# An antibody Fv against a phosphopantetheine attachment site from Eubacteriales

Target sequence: MEIKQVILKILSSNTEIGEKIHNIKEDESLLDYGMDSLQMMRTVVEIEKALDFKFCDEDLLTANFTSIGSILASVKSVLSDTENN

Starting Fv: VH: QVQLQQPGAELVKPGASVKMSCKASGYNFTLNYMTWVKQRPGQGLEWIGDIYADKGKTNYNEKFKSKATLTVDTSSSTAYMQLRSLTSEDSAVYYCARTVYFEPEYGYIMGYWGQGTSVTVSS VL: DIVLTQSPVSLAVSLGQRATISCRASESLLSEDFNLLYWYQQKPGQAPKLLIYRAKRLRSGIPARFSGSGSRTDFTLTIHPVEADDVATYYCQQSYKFPLTFGGGTKLEIK

Co-folded model of the target and the binder:
């Protein structure tokens, strides 16, 4: 299953956007569709659980969780990191 | 927080079937695979197969296709494995493991395991 | 099926020293940029515990004295410094090709 599909399921289940998530373009702001900061943090936690990793503080401070595209890029960045050094 | 609960032991007769459970908690059951692994006493680990909890899609090790059947019940967040036509070769510990498996290049991450069900097939 | 050959079968290491465990694969495990090789620790009566995934990545919560190295067919788990809590059997496992396969295990003891 593709990582994007996992992210869409999490967003649908943990935000008031619901199934409308499937009609939102990757570059559109989810804030415009009613996602608030609590729903965003819930989404972060559920992504970490589903993918068995943790975002570092830098990833969370840059808060690239306002669109499907930015969330996907943030996840792929963590997964593509090999090791420190 | 992620927990997988398995029954501790099963004593069964040759030729019978046994169905064991793996009850998941602490995560969204439908987002991940559940993997099953066999370990005979004093021996290594064998991959039996996995099941995607949302759709019930399975991948089996060919060695186990005629022995094991993997199912899920999403309403109770429980995965099941049934072993049929039991012989002494089936006496082992059977583990379930919550598995992150999306795009193959990112890996197959068995990060959380149940404590195993010990199956003893008595003669 | 991909065969994983671990060596040694067992080793004894003094507290505070380095333990080195080898895993050799019958074919390359490199997929794109990642080697699909994993290391597990298993203590008697317990389930395996994932230590390292994709050959080199230390799982969150695992002590930094565990490290993985290697590429393609030759992989190493290093434990430095060895502590009493590290007495266990260690397994490598691959996910490059189905069926997934495990190495035969390496038993670590303190001498």
């Amino acid at each position: 299953m593709e990582i994007k599909q996992v992210i869409l399921k999490i967003l649908s289940s943990n935000t008031e956007i619901g199934e409308k998530i499937h009609n939102i373009k990757e570059d559109e702001s989810l804030l415009d569709y009613g996602m608030d900061s609590l729903q965003m943090m819930r989404t972060v936690v559920e992504i970490e659980k589903a993918l068995d990793f943790k975002f570092c503080d830098e990833d969370l401070l840059t808060a690239n969780f306002t669109s499907i595209g930015s969330i996907l890029a943030s996840v792929k960045s963590v997964l593509s990191d090999t090791e420190n050094n | 927080q992620v927990q997988l609960q398995q029954p501790g032991a099963e004593l069964v007769k040759p030729g019978a079937s046994v169905k064991m459970s793996c009850k998941a908690s602490g995560y969204n059951f439908t987002l991940n695979y559940m993997t099953w692994v066999k370990q005979r006493p004093g021996q290594g680990l064998e991959w039996i197969g996995d099941i995607y909890a949302d759709k019930g899609k399975t991948n089996y090790n060919e060695k186990f296709k005629s022995k094991a059947t993997l199912t899920v019940d999403t309403s109770s967040s429980t995965a099941y494995m049934q072993l049929r036509s039991l012989t002494s070769e089936d006496s082992a510990v059977y583990y379930c493991a919550r598995t992150v498996y999306f795009e193959p290049e990112y890996g197959y991450i068995m990060g959380y395991w149940g404590q195993g069900t010990s199956v003893t097939v008595s003669s | 099926d991909i065969v994983l050959t671990q060596s040694p079968v067992s080793l004894a290491v003094s507290l505070g020293q380095r333990a080195t465990i080898s895993c050799r694969a019958s074919e390359s495990l490199l997929s794109e940029d990642f080697n699909l090789l994993y290391w597990y620790q298993q203590k008697p009566g317990q389930a395996p515990k994932l230590l390292i995934y994709r050959a080199k990545r230390l799982r969150s919560g695992i002590p930094a004295r565990f490290s993985g190295s290697g590429s393609r067919t030759d992989f190493t788990l290093t434990i430095h410094p060895v502590e009493a809590d590290d007495v266990a059997t260690y397994y490598c496992q691959q996910s490059y090709k189905f069926p997934l396969t495990f190495g035969g295990g390496t038993k670590l003891e303190i001498k």

The site combined helical residues (I3, V6, K9, I10, K49 to L51, K76, L79 and S80) with loops at M1 and E2, at D52 and F53, and in the C-terminal tail from D81 to N85. Target residues are written without a prefix, while H: and L: mark the binder's heavy and light chains, each numbered sequentially.

In the starting design, CDR-H1 and CDR-H2 lay around K9, CDR-H3 covered a nonpolar patch including I3, L51 and L79, and the light chain faced the tail and D52. All structures, and all verdicts on whether binding rose, fell or held, came from computation rather than measurement. Each trial was built on and compared with the template, the best design up to that point.

## CDR-H2 and CDR-L2 at the flanks

Trial 1 changed Y to D at position H:52 and was predicted to improve binding. The tyrosine had packed against M1 and hydrogen-bonded to K9, whereas the aspartate made no lasting contact, and H:F102 also lost touch with M1. These losses did not explain the gain, though a negative charge near K9 and the target's N-terminus may have been favorable. H:D52 entered the template.

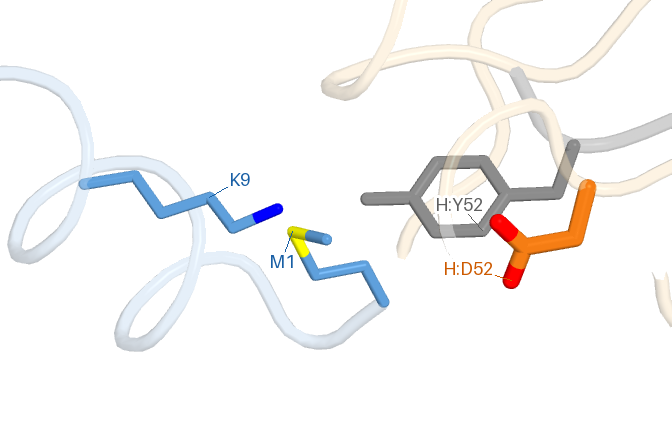
Y to D at position H:52 beside M1 and K9, with the old side chain in gray, the new one in orange and target residues in blue. Only one of the repeated predictions is pictured each time, with dashes for its possible hydrogen bonds; the text follows the consensus of the predictions, so the two can differ.

Trial 2, R to S at position L:54, scored far below the template. The arginine had donated a hydrogen bond to the backbone of L79. With serine, the complex could not be modelled reliably, so the cause remained uncertain; a side chain that short may have left a gap beside the helix end. The edit was dropped.

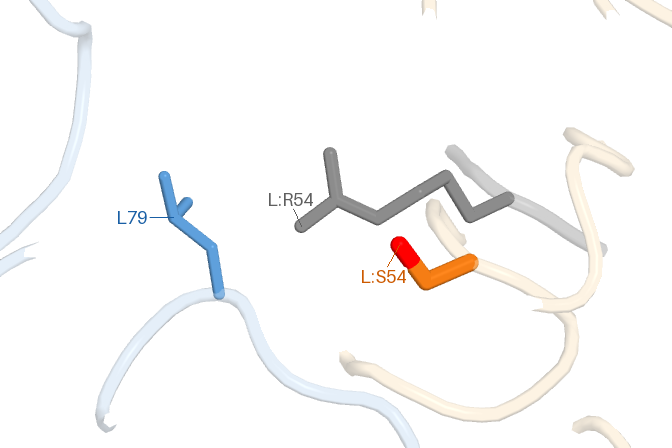
R to S at position L:54, shown with L79.

## CDR-H3 and the nonpolar patch

Trial 3 combined F to D at position H:102, E to K at position H:103 and R to P at position L:57, giving a much poorer predicted binder. H:F102 had rested on I3, V6 and L51, H:E103 had grazed I3 and K76, and L:R57 had hydrogen-bonded to the backbone of V78 and D81. No dependable binding arrangement emerged for the variant. A carboxylate on a nonpolar patch and a proline unable to donate hydrogen bonds were both plausible liabilities. None of the edits was kept.

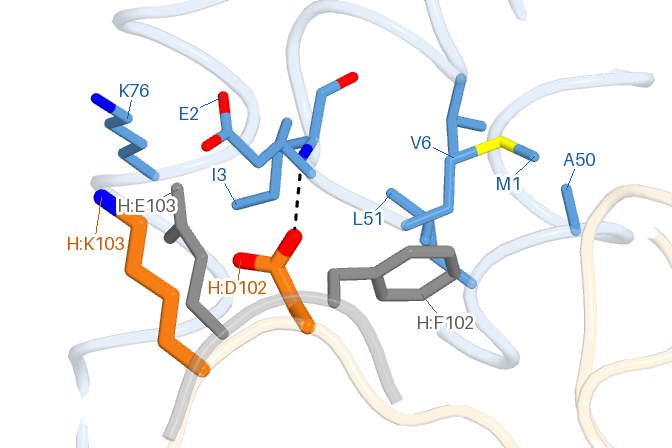
F to D at position H:102 and E to K at position H:103, with target residues including I3, V6, L51 and K76.

Trial 4 made F to A at position H:102 and I to H at position H:109, and scored about level with the template. Alanine held on to I3 but no longer reached V6 or L51. Histidine hydrogen-bonded to D52, which isoleucine had only brushed, and H:Y101 gained a main-chain hydrogen bond with M1. The polar gains may have offset the lost packing. The template stayed unchanged.

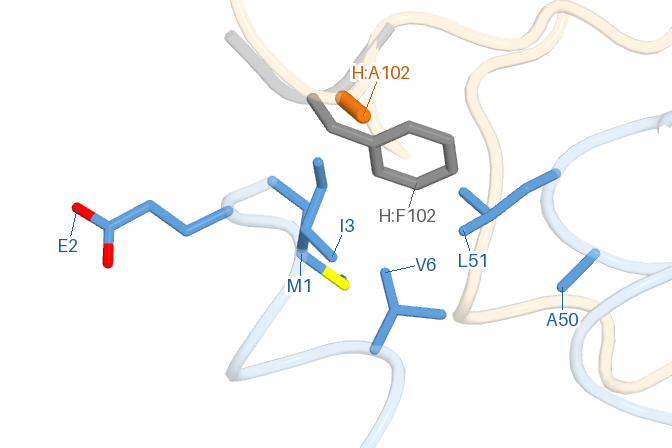
F to A at position H:102, with target residues including I3, V6 and L51.

Trial 5 introduced F to Y at position H:102, I to R at position H:109 and K to S at position L:56, and was predicted to bind more tightly. The tyrosine packed on L51 and L79 in place of I3, V6 and L51, and added a hydrogen bond to the L51 backbone. H:R109 bonded to the backbone of D52, while L:S56 gave up the hydrogen bond with N84 seen for lysine.

Elsewhere, H:R98 gained a bond to the A50 backbone, and H:E103 gained one to the I3 backbone but came close to the similarly charged E2. The light chain lost contacts with V78 and T82. Better pairing with exposed backbone probably helped, although this trial could not apportion the credit. All three edits were adopted.

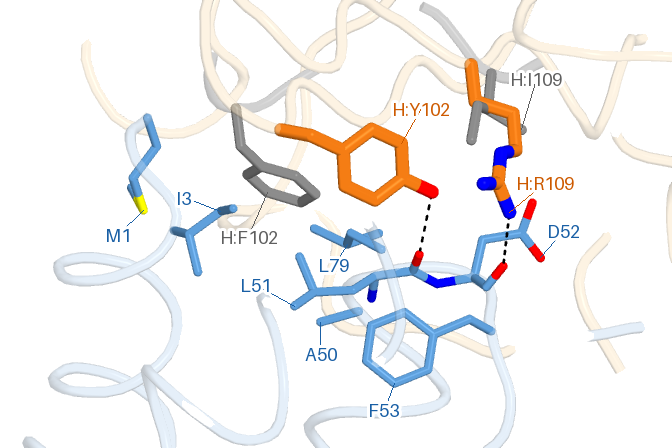
F to Y at position H:102 and I to R at position H:109, with target residues including L51, D52 and L79.

Trial 6 paired E to G at position H:103 with R to M at position L:54, and scored above the template. Glycine gave up the glutamate's contacts with I3 but also removed the charge beside E2, which may have relieved repulsion. Methionine only skimmed L79, while L:R57 gained a bond to the S80 backbone. The hydrogen bond from L:R54 was therefore dispensable here, and the earlier result with serine may have reflected its small size. Both edits were carried forward.

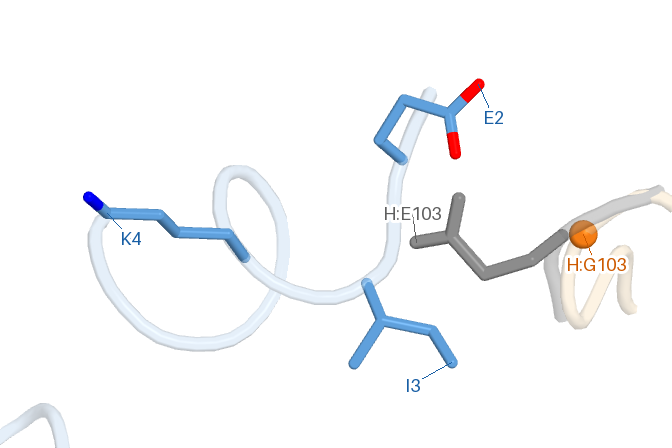
E to G at position H:103, shown with E2, I3 and K4.

## Polar contacts and the rim

Trial 7 changed D to N at position H:54, R to S at position H:98 and R to Y at position L:57, and was predicted to bind far more weakly. H:D54 had packed on M1 and formed a salt bridge with K9; neutral asparagine kept neither contact. H:R98 had bonded to the backbone of K49 and A50, and L:R57 to that of L79, S80 and D81.

The Fv now docked differently, with H:S98 just touching L61 and L:Y57 against K54. Arginine suits the free carbonyls at helix ends, so removing both arginines along with the salt bridge plausibly undid the original arrangement. The edits were discarded.

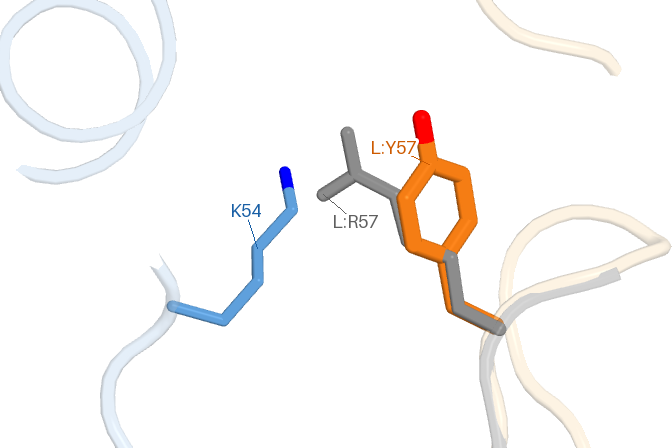
R to Y at position L:57 beside K54, with the old binder superimposed on the new pose.

Trial 8, N to T at position H:28 with L to F at position L:100, left predicted binding essentially unchanged. Neither original residue had a persistent target contact. Threonine came lightly against E46 and phenylalanine stayed clear of the target, consistent with peripheral roles. Neither edit was retained.

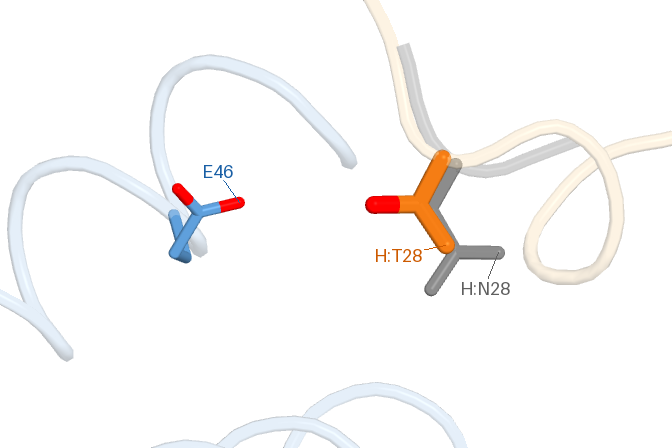
N to T at position H:28, shown with E46.

## The heavy-chain loops around L51 and M1

Trial 9 reverted Y to F at position H:102 and scored far below the template. Phenylalanine still packed on L51 and L79, and on I3 as well, but could not hydrogen-bond to the L51 backbone. Since the only chemical difference was the hydroxyl, that bond appeared to matter more in this template than added nonpolar contact. H:Y102 stayed.

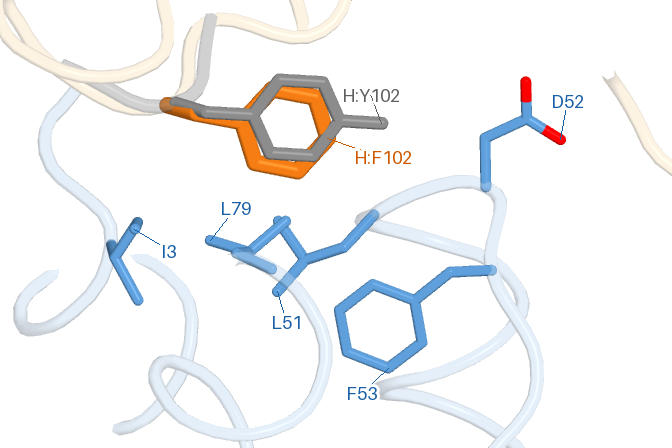
Y to F at position H:102, with target residues including I3, L51 and L79.

Trial 10, K to D at position H:55, produced a better predicted binder. Neither side chain held a stable contact with the target, so direct contacts offered no explanation. A more negative CDR-H2 may have suited the region around K9 at longer range. H:D55 joined the template.

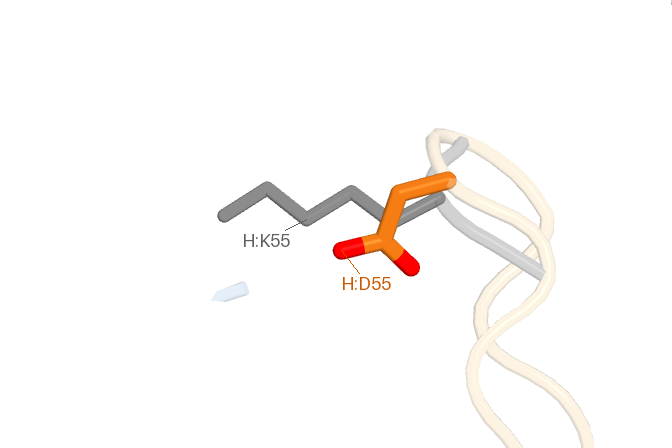
K to D at position H:55, with no target residue near enough to be drawn.

Trial 11 made Y to P at position H:102 and Y to W at position H:112, and was predicted to impair binding severely. Proline kept packing on I3 and L79 and formed a main-chain bond with I3, but lost both the packing and the hydrogen bond at L51. Tryptophan lay against D52, which H:Y112 had hardly reached.

New contacts from H:T30 to K9, H:Y106 to I3 and H:R109 to the L51 backbone came with lost bonds from H:Y33 and H:D52 to M1 and from H:R98 to A50. The result fitted a need for the H:Y102 hydroxyl, though tryptophan could have contributed. Both edits were dropped.

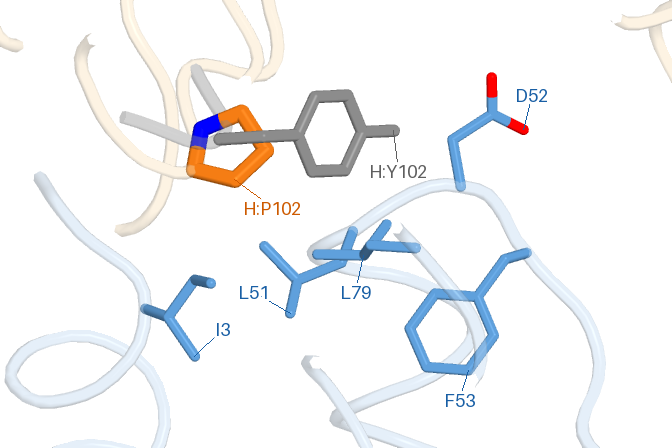
Y to P at position H:102, with target residues including I3, L51 and L79.

## The C-terminal tail and D52

Trial 12 combined Y to N at position H:101 with Y to H at position L:53, a framework site, and was predicted to bind more tightly. Asparagine, like the tyrosine before it, made only glancing contact with M1, E2 and I3. Histidine turned a marginal contact with N85 into a hydrogen bond to its backbone.

H:R109 exchanged its bond to the D52 backbone for packing and a salt bridge with that residue, and H:L31 gained packing on M1 as H:Y33 lost its bond there. A better-held tail and the new charge pair were plausible sources of the gain. Both edits were kept.

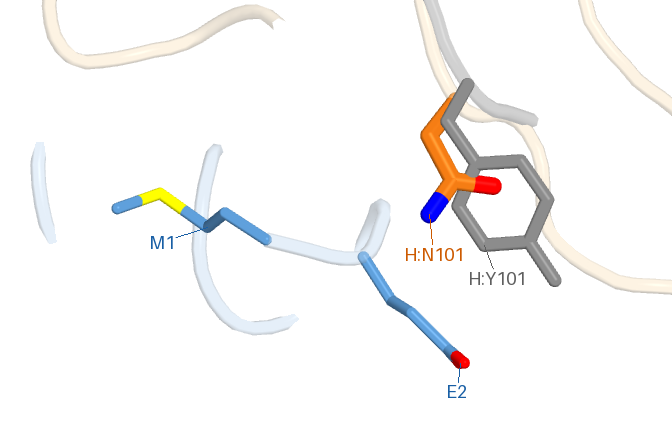
Y to N at position H:101, shown with M1 and E2.

Trial 13 changed H to Y at position L:53 and R to K at position L:57, and gave a poorer predicted binder. Tyrosine lost the bond to N85 and only brushed N84. Lysine kept the bond to the L79 backbone, but not arginine's bond to D81 or its packing on D81 and T82. L:L58 and L:S60 lost their main-chain bonds with N85, while H:R109 regained the D52 backbone. The tail appeared to have loosened, through either edit or both, and the template was retained.

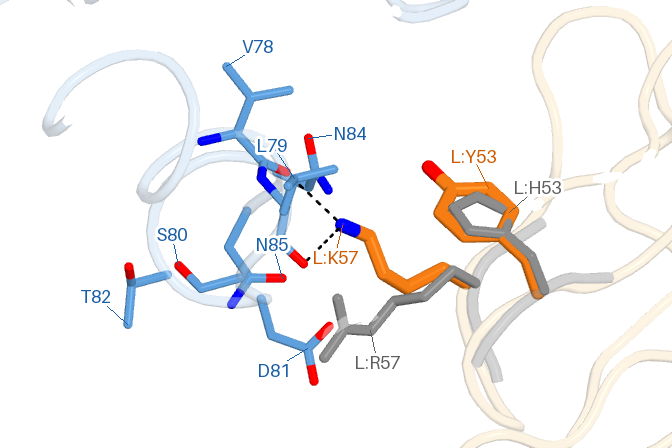
R to K at position L:57 and H to Y at position L:53, with target residues including L79, D81, T82, N84 and N85.

Trial 14, L to G at position L:58, scored roughly the same as the template. Packing on N84 gave way to a backbone hydrogen bond, and the main-chain bond with N85 survived. L:S60 lost its bond with N85, while H:R109 and L:R59 gained polar contacts with D52. Position L:58 seemed to work mainly through its backbone. The edit was not adopted.

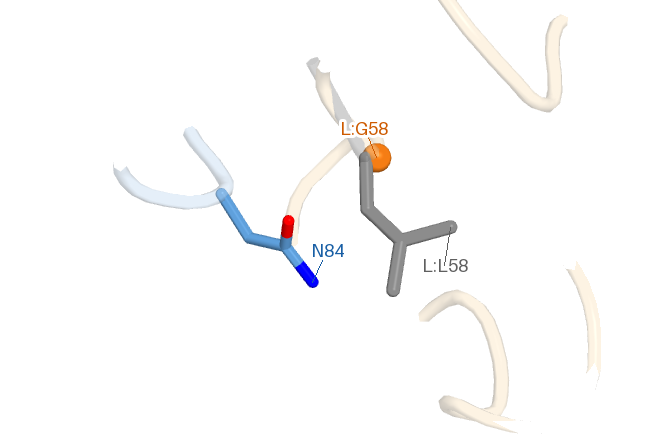
L to G at position L:58, shown with N84.

Trial 15 introduced D to E at position H:54, R to N at position H:98 and R to L at position H:109, and scored far below the template. Glutamate still packed on M1 but, despite its charge, made no salt bridge with K9. Asparagine lost the bonds to K49 and A50. Leucine packed on D52 but lacked arginine's salt bridge and its bond to the N85 backbone.

L:H53 and L:L58 also lost their contacts with the tail, and a new salt bridge from L:R59 to D52 evidently did not compensate. Polar contacts were lost across the site, so no single edit could be blamed. All three were discarded.

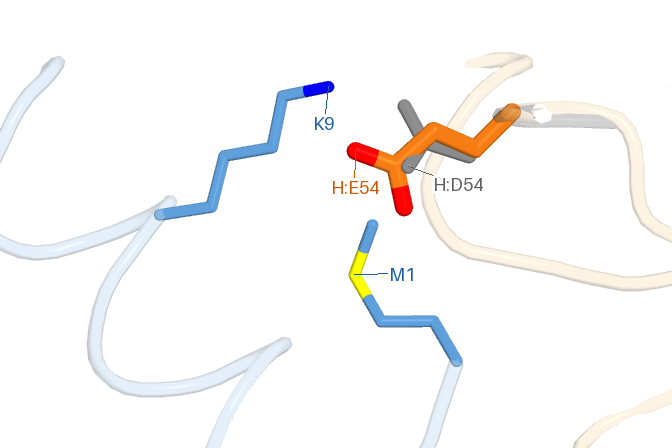
D to E at position H:54, shown with M1 and K9.

## The resulting interface

The best design overall came from trial 12. It scored far above the starting Fv, and its interface was modelled with confidence. It carried H:D52, H:D55, H:N101, H:Y102, H:G103, H:R109, L:H53, L:M54 and L:S56.

Final Fv: VH: QVQLQQPGAELVKPGASVKMSCKASGYNFTLNYMTWVKQRPGQGLEWIGDIDADDGKTNYNEKFKSKATLTVDTSSSTAYMQLRSLTSEDSAVYYCARTVNYGPEYGYRMGYWGQGTSVTVSS VL: DIVLTQSPVSLAVSLGQRATISCRASESLLSEDFNLLYWYQQKPGQAPKLLIHMASRLRSGIPARFSGSGSRTDFTLTIHPVEADDVATYYCQQSYKFPLTFGGGTKLEIK

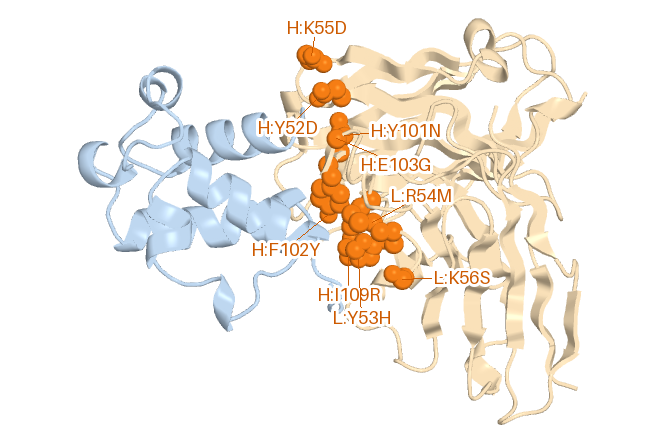
The whole final complex, with the target in pale blue, the binder in pale orange and side chains that differ from the start as orange spheres.

## What the target wanted from a binder

The predictions favored nonpolar packing combined with hydrogen bonds to exposed target backbone. The clearest case was H:102, where tyrosine covered I3, L51 and L79 while bonding to the L51 backbone. H:L31, H:V100, H:Y106 and L:F34 supplied further packing, although they were never varied.

Around that core, the favored designs had arginine at H:98 for the backbone of K49 and A50, at L:57 for that of L79 and D81, and at H:109 for D52 and N85. They had an acidic CDR-H2, with H:D54 paired to K9, and held the tail through L:H53 and the backbone of L:58 and L:60. Most of these side chains were varied only in combination, so their individual importance was less certain.

The predictions argued against removing the H:Y102 hydroxyl or shortening L:54 to serine. More tentatively, they disfavored an acid at H:103 beside E2 and replacement of the three arginines or H:D54, even with similar residues.